Side-chain swaps in a nanobody against a GntR family regulator

A tyrosine stands beside a glycine on one helix of the target, a GntR family transcriptional regulator from Alteromonadales, placing a large aromatic ring next to a residue with no side chain. Charged, polar and aliphatic residues surround the pair.

Target sequence: MSDAENLLLEKRLRVFLDKDHALRDIIGYLCQNYNVGDKIPSERDLDIEVGYSRTKVREALIRLDCFGYIDISHGKANRLLKSFKAVLE

The binder is a nanobody (VHH), and it starts as: QVQLQESGGGLVAAGGSLRLSCAASGNTLSISGMGWYRQAPGKERELVASINFAGRTDYADSVKGRFTISRDNAKNTVYLAMASLKPEDTAVYYCAAATKWGPASYIPREEDYAYWGQGTQVTVSS

Predicted structure:
Amino acid sequence: MSDAENLLLEKRLRVFLDKDHALRDIIGYLCQNYNVGDKIPSERDLDIEVGYSRTKVREALIRLDCFGYIDISHGKANRLLKSFKAVLE
Amino acid sequence: QVQLQESGGGLVAAGGSLRLSCAASGNTLSISGMGWYRQAPGKERELVASINFAGRTDYADSVKGRFTISRDNAKNTVYLAMASLKPEDTAVYYCAAATKWGPASYIPREEDYAYWGQGTQVTVSS
């Protein structure tokens, strides 16, 4: 994916952060607590850690997967693929 | 680079009510929690109320039942509703913002607050 395409996706994700507080908080939590390449908590564990319903956590993770920030793997732990620092700045 | 601006302070008779507001601007996406602290002349700054990103709250014992912290995430604003005010509530009230994302059970402590407002005076007359 080109640098221009990545910047466009980043800007589109920022727009959602104004409208989806759960997504914003999950991103903030992941950014501070995990590095690129790390395994991140399961949906079940993450809803406990961030205090949102499983439905809200799942919706957020699906969106982050679509934007390329995490990898949702069948039968494996989810992984952080890209840093959120530029999004939160 | 988060800027915080308090408003709503003033002079009020004992038993009265006030609502303080704190608007955040700048890089507000980094804010994980907000709080209110107060400092009376000659005293140390003390917690009044704190609210984290998950909506969990903490209050000083002296204000429990009388004060309520709330937030409006759409406006990046936190409020302090103060009721049944007493002369000992007289102080400069400071808004503060934290950038630490701990677990939802973790409520920011004073050392976690990276950004502070300039304060708004609340004076409660007897």

Residues are numbered sequentially along each chain, not by an antibody scheme. Every structure here, and every gain, loss or lack of change, is estimated by computation rather than measured. Each variant is made from the best design so far, the incumbent, and compared with it.

1. What does F53K do in CDR2? The starting design has no reliable placement on the target, so binder Phe53 has no assignable contacts. Result: The swap is expected to reduce affinity. The lysine variant cannot be placed reliably either, which leaves the loss without a structural explanation.

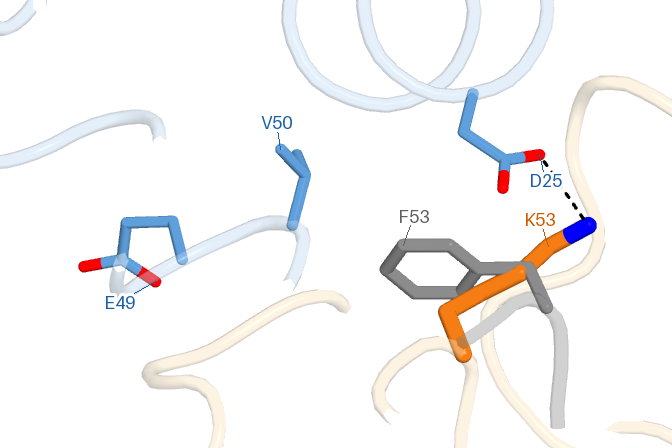
F53K near target Asp25, Glu49 and Val50, with the old side chain gray, the new one orange and target residues blue. Dashes in these pictures mark polar contacts in a single prediction; the discussion ignores those that don't recur across predictions.

2. How does G102V fare, given that binder Gly102 in CDR3 has no established partners? Result: The predicted effect is negative. Valine restricts a backbone more than glycine does and might alter the loop, but the binding geometry is too uncertain to tell.

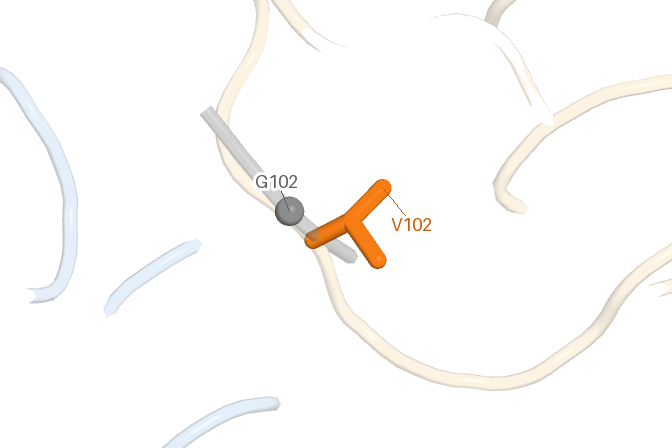
G102V, with the old binder laid onto the new pose and no target residue close enough to draw.

3. What follows from A54V, which enlarges binder Ala54, a CDR2 residue whose contacts are unknown? Result: Affinity is expected to fall. No dependable arrangement of the two proteins emerges, so the cause remains open.

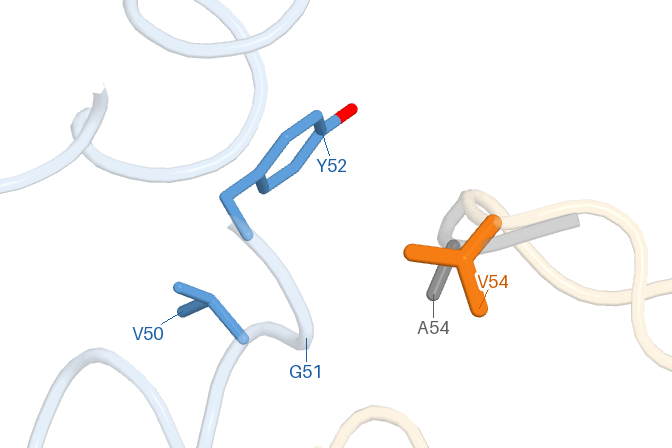
A54V with target Val50, Gly51 and Tyr52.

4. What is the effect of N27V+L29K in CDR1, where neither binder Asn27 nor Leu29 has defined contacts? Result: Together the swaps are expected to reduce affinity. One removes a polar amide and the other adds a charge, but their effects cannot be separated, and the complex remains uncertain.

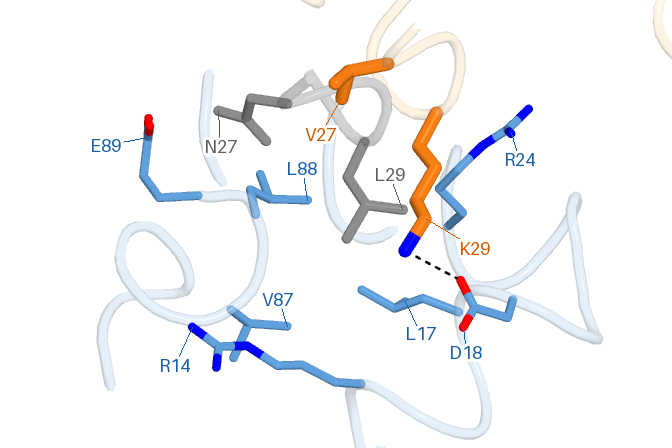
N27V+L29K with target Arg14, Leu17, Asp18, Arg24, Val87, Leu88 and Glu89.

5. What happens when W101H gives CDR3 a smaller ring in place of binder Trp101, whose partners are undetermined? Result: The change has a negative predicted effect. Histidine offers less nonpolar surface than tryptophan, though no particular lost contact can be identified.

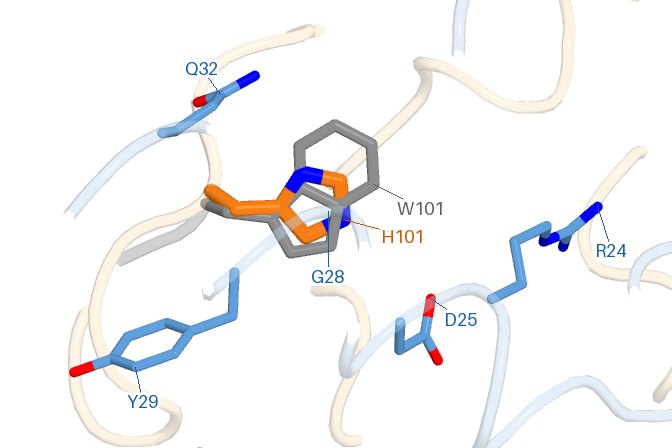
W101H with target Arg24, Asp25, Gly28, Tyr29 and Gln32.

6. How does the design respond to T99W, which puts a bulky ring at binder Thr99, another CDR3 residue without assigned contacts? Result: This swap is expected to reduce affinity. The modelled complex is too doubtful to say why, and the starting design remains the incumbent.

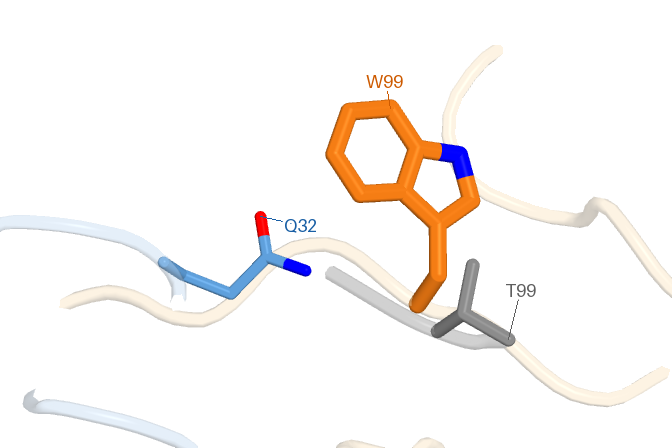
T99W with target Gln32.

7. What does F53Y do by adding a hydroxyl to binder Phe53, whose contacts are unknown? Result: It is expected to enhance affinity, and the variant becomes the incumbent. The nanobody now has a credible placement, with its Tyr53 resting against target Asp25 and Val50. Since lysine fares worse here, a ring with a polar tip may suit this partly acidic, partly nonpolar patch, although no hydrogen bond from the hydroxyl is seen.

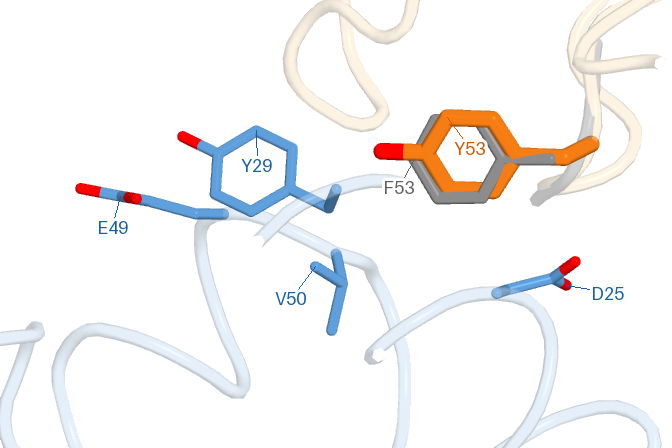
F53Y with target Asp25, Tyr29, Glu49 and Val50.

8. What comes of T28I+G102R? The backbone of binder Thr28 in CDR1 hydrogen-bonds to target Arg24, while binder Gly102 only grazes target Tyr29. Result: The predicted effect is strongly negative, and the nanobody loses its defined placement. Arginine may crowd CDR3, or isoleucine may disturb CDR1, but neither swap is tested alone.

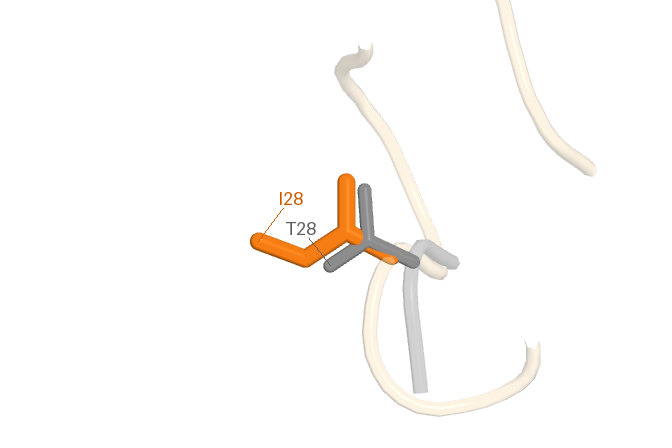
T28I, with the variant laid onto the earlier design's pose and no target residue close enough to draw.

9. How does W101Q fare? Binder Trp101 lies against target Arg24, Asp25, Gly28, Tyr29 and Gln32, and its backbone hydrogen-bonds to target Gln32 and Asn33. Result: The swap is expected to reduce affinity sharply. No trustworthy contacts remain to inspect. Target Gly28 probably leaves a hollow on the helix that a broad indole ring covers and a slim glutamine cannot.

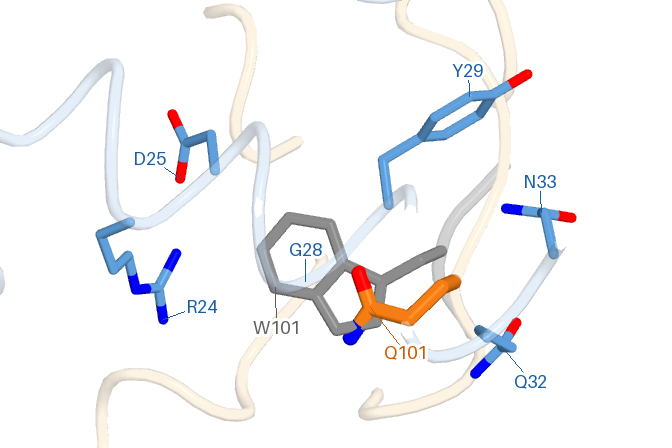
W101Q laid onto the earlier design's pose, with target Arg24, Asp25, Gly28, Tyr29, Gln32 and Asn33.

10. What does L29A do? Binder Leu29 touches target Leu17 and Leu88, and its backbone hydrogen-bonds to target Arg24. Result: A large drop in affinity is predicted, and the binding geometry becomes uncertain. Alanine is probably too short to reach the target leucines, leaving CDR1 with less support.

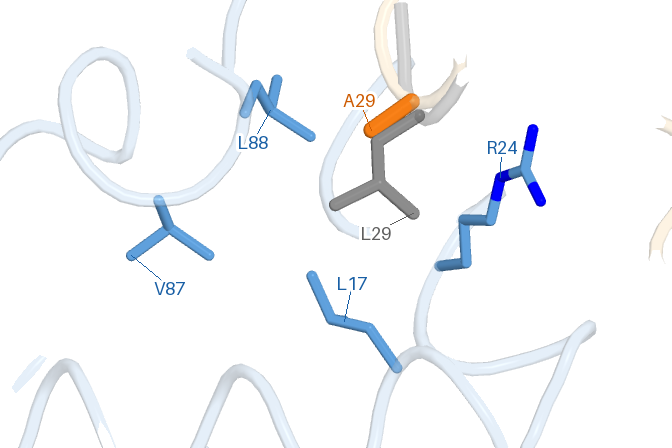
L29A with target Leu17, Arg24, Val87 and Leu88.

11. What is the effect of W101N, which puts a small amide where binder Trp101 spans the target helix from Arg24 to Gln32? Result: The predicted effect is strongly negative, with no reliable placement. Asparagine keeps the backbone groups that form hydrogen bonds at this position, which suggests that those alone cannot stand in for the ring.

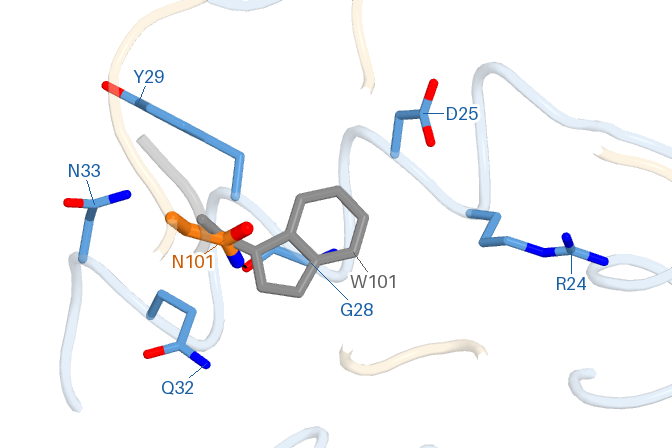
W101N with target Arg24, Asp25, Gly28, Tyr29, Gln32 and Asn33.

12. What follows from T28D, given that binder Thr28 meets target Arg24 through a backbone hydrogen bond? Result: The swap is expected to reduce affinity greatly, and the complex is no longer well defined. A backbone contact does not explain such sensitivity to the side chain. Threonine may help shape CDR1 in a way that aspartate does not.

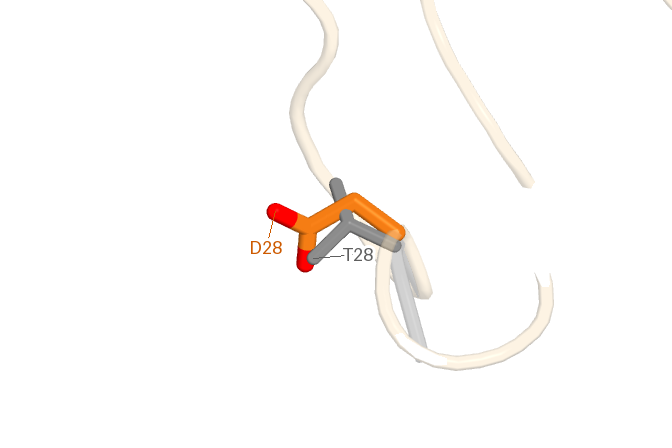
T28D, with the variant laid onto the earlier design's pose and no target residue near enough to show.

13. How does N27L fare? Binder Asn27 hydrogen-bonds to the backbone of target Leu88 and sits against target Glu89, the end of the chain. Result: Predicted affinity falls steeply, and the variant cannot be positioned with confidence. Leucine is similar in size to asparagine, but its side chain cannot form hydrogen bonds, so the likely cost is the polar link to the target's tail.

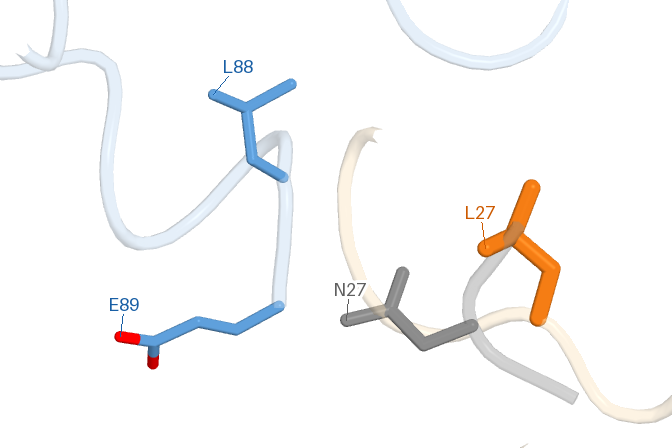
N27L laid onto the earlier design's pose, with target Leu88 and Glu89.

14. What comes of L29R+T99Q? Binder Leu29 contacts target Leu17 and Leu88 and, through its backbone, target Arg24. The backbone of binder Thr99 hydrogen-bonds to target Gln32. Result: The predicted effect is positive, and both swaps join Tyr53 in the incumbent. Binder Arg29 forms a salt bridge with target Asp18, hydrogen-bonds to the backbone of target Glu89, and lies against target Leu88 and Arg14, despite the latter's like charge. Binder Gln99 keeps the backbone bond to target Gln32, while target Arg24 loses its contacts with binder positions 29 and 101. Arginine's long stem may replace some of leucine's packing while its tip adds polar bonds, but neither swap can be credited alone.

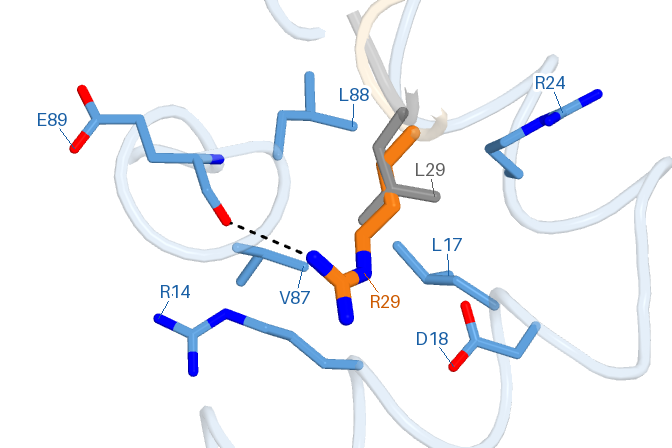
L29R with target Arg14, Leu17, Asp18, Arg24, Val87, Leu88 and Glu89.

15. What does R29D+W101S do? Binder Arg29 pairs with target Asp18 and touches target Arg14, Leu88 and Glu89, while binder Trp101 covers target Asp25, Gly28, Tyr29 and Gln32. Result: The pair is expected to reduce affinity severely, and no credible placement survives. Aspartate could repel target Asp18, and serine lacks the ring's surface. Either or both may be responsible.

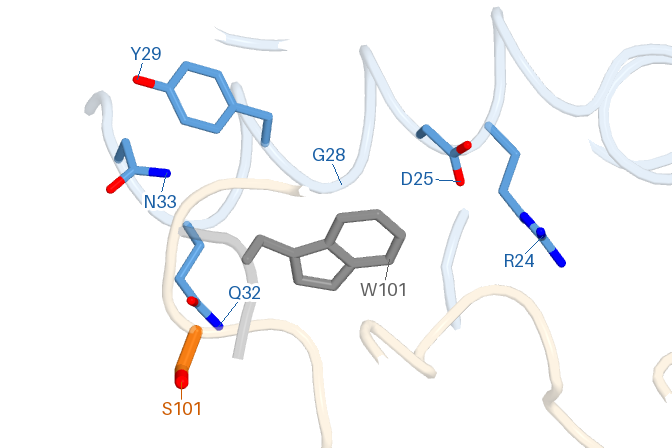
W101S laid onto the earlier design's pose, with target Arg24, Asp25, Gly28, Tyr29, Gln32 and Asn33.

16. What happens with A104Q in CDR3? Binder Ala104 touches target Val50 and shares a backbone-to-backbone hydrogen bond with target Glu49. Result: The predicted effect is negative. Binder Gln104 retains both contacts, adds a hydrogen bond to the backbone of target Ile48, and leans on target Glu49 and Gly51. These added contacts do not explain the loss, though confining a flexible polar side chain may cost more than it returns.

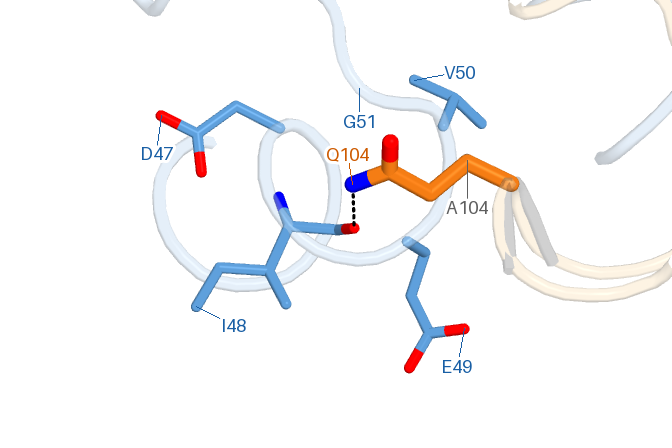
A104Q with target Asp47, Ile48, Glu49, Val50 and Gly51.

17. How does W101R fare, bringing a positive charge to where binder Trp101 meets target Asp25, Gly28, Tyr29 and Gln32? Result: It is expected to reduce affinity by a wide margin. The placement becomes unreliable, so no salt bridge to target Asp25 can be claimed. Length and charge seem to be poor substitutes for a large aromatic face.

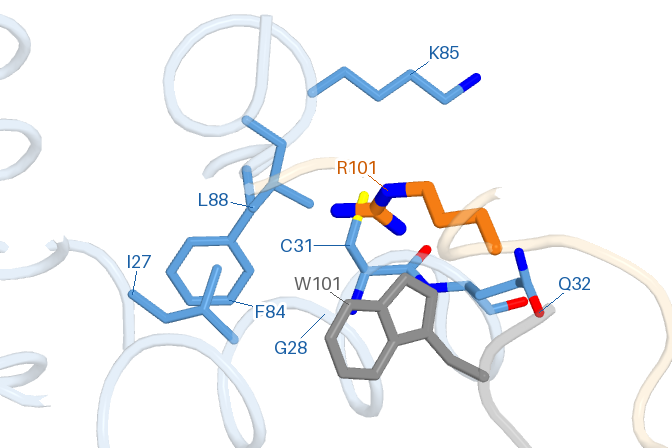
W101R laid onto the earlier design's pose, with target Ile27, Gly28, Cys31, Gln32, Phe84, Lys85 and Leu88.

18. What is the effect of S30T in CDR1, where binder Ser30 only brushes target Leu88? Result: The swap is expected to enhance affinity and is carried into the incumbent. Binder Thr30 makes fuller contact with target Leu88, probably because its extra methyl group offers nonpolar surface to the leucine.

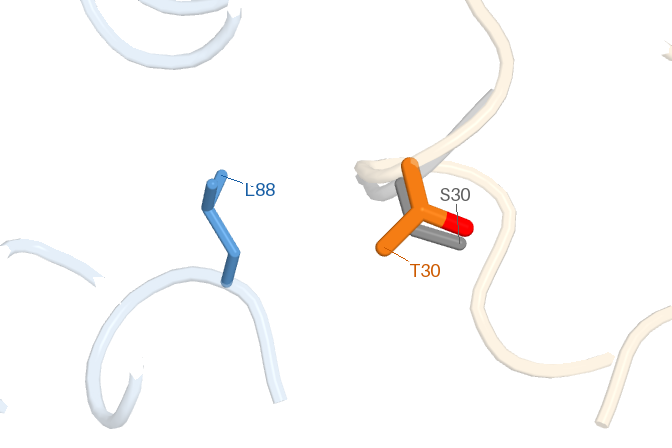
S30T with target Leu88.

The best design overall carries L29R+S30T+F53Y+T99Q. Its predicted affinity is far better than that of the start, and its interface is modelled with moderate confidence.

Final sequence: QVQLQESGGGLVAAGGSLRLSCAASGNTRTISGMGWYRQAPGKERELVASINYAGRTDYADSVKGRFTISRDNAKNTVYLAMASLKPEDTAVYYCAAAQKWGPASYIPREEDYAYWGQGTQVTVSS

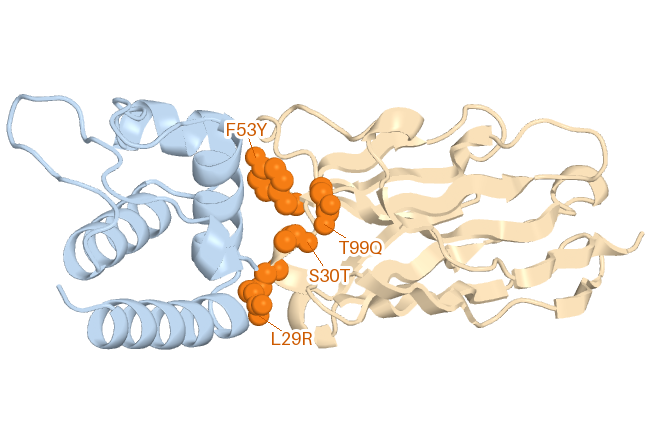
The whole final complex, with the target pale blue, the binder pale orange and the side chains that differ from the start as orange spheres.

What does this target want from a binder? In CDR3, the predictions favor tryptophan at binder position 101, covering the helix around target Gly28 and Tyr29. Histidine, glutamine, asparagine and arginine all fare worse there, as does serine in a paired swap. In CDR2, they favor tyrosine over phenylalanine or lysine at position 53, against target Asp25 and Val50.

In CDR1, the predictions favor a hydrogen-bonding Asn27 and a Thr30 that both reach target Leu88, with Thr28 retained. Binder position 29 appears to need reach: alanine does much worse than leucine, and arginine does better when accompanied by Gln99. In the final model, binder Arg29 rests on target Leu17, pairs with target Asp18 and bonds to the backbones of target Leu88 and Glu89. Positive charge is no guarantee, since lysine there loses ground when combined with N27V in the starting design.

The binder's backbone also carries the modelled interface, linking its Thr28 and Ile31 to target Arg24, its Gln99 to target Gln32, and its Ala104 to target Glu49. Framework Asn73 of the binder adds a contact with target His21. The predictions favor keeping binder Ala54, Gly102 and Ala104 small, and avoiding leucine at binder position 27, aspartate at 28 and tryptophan at 99.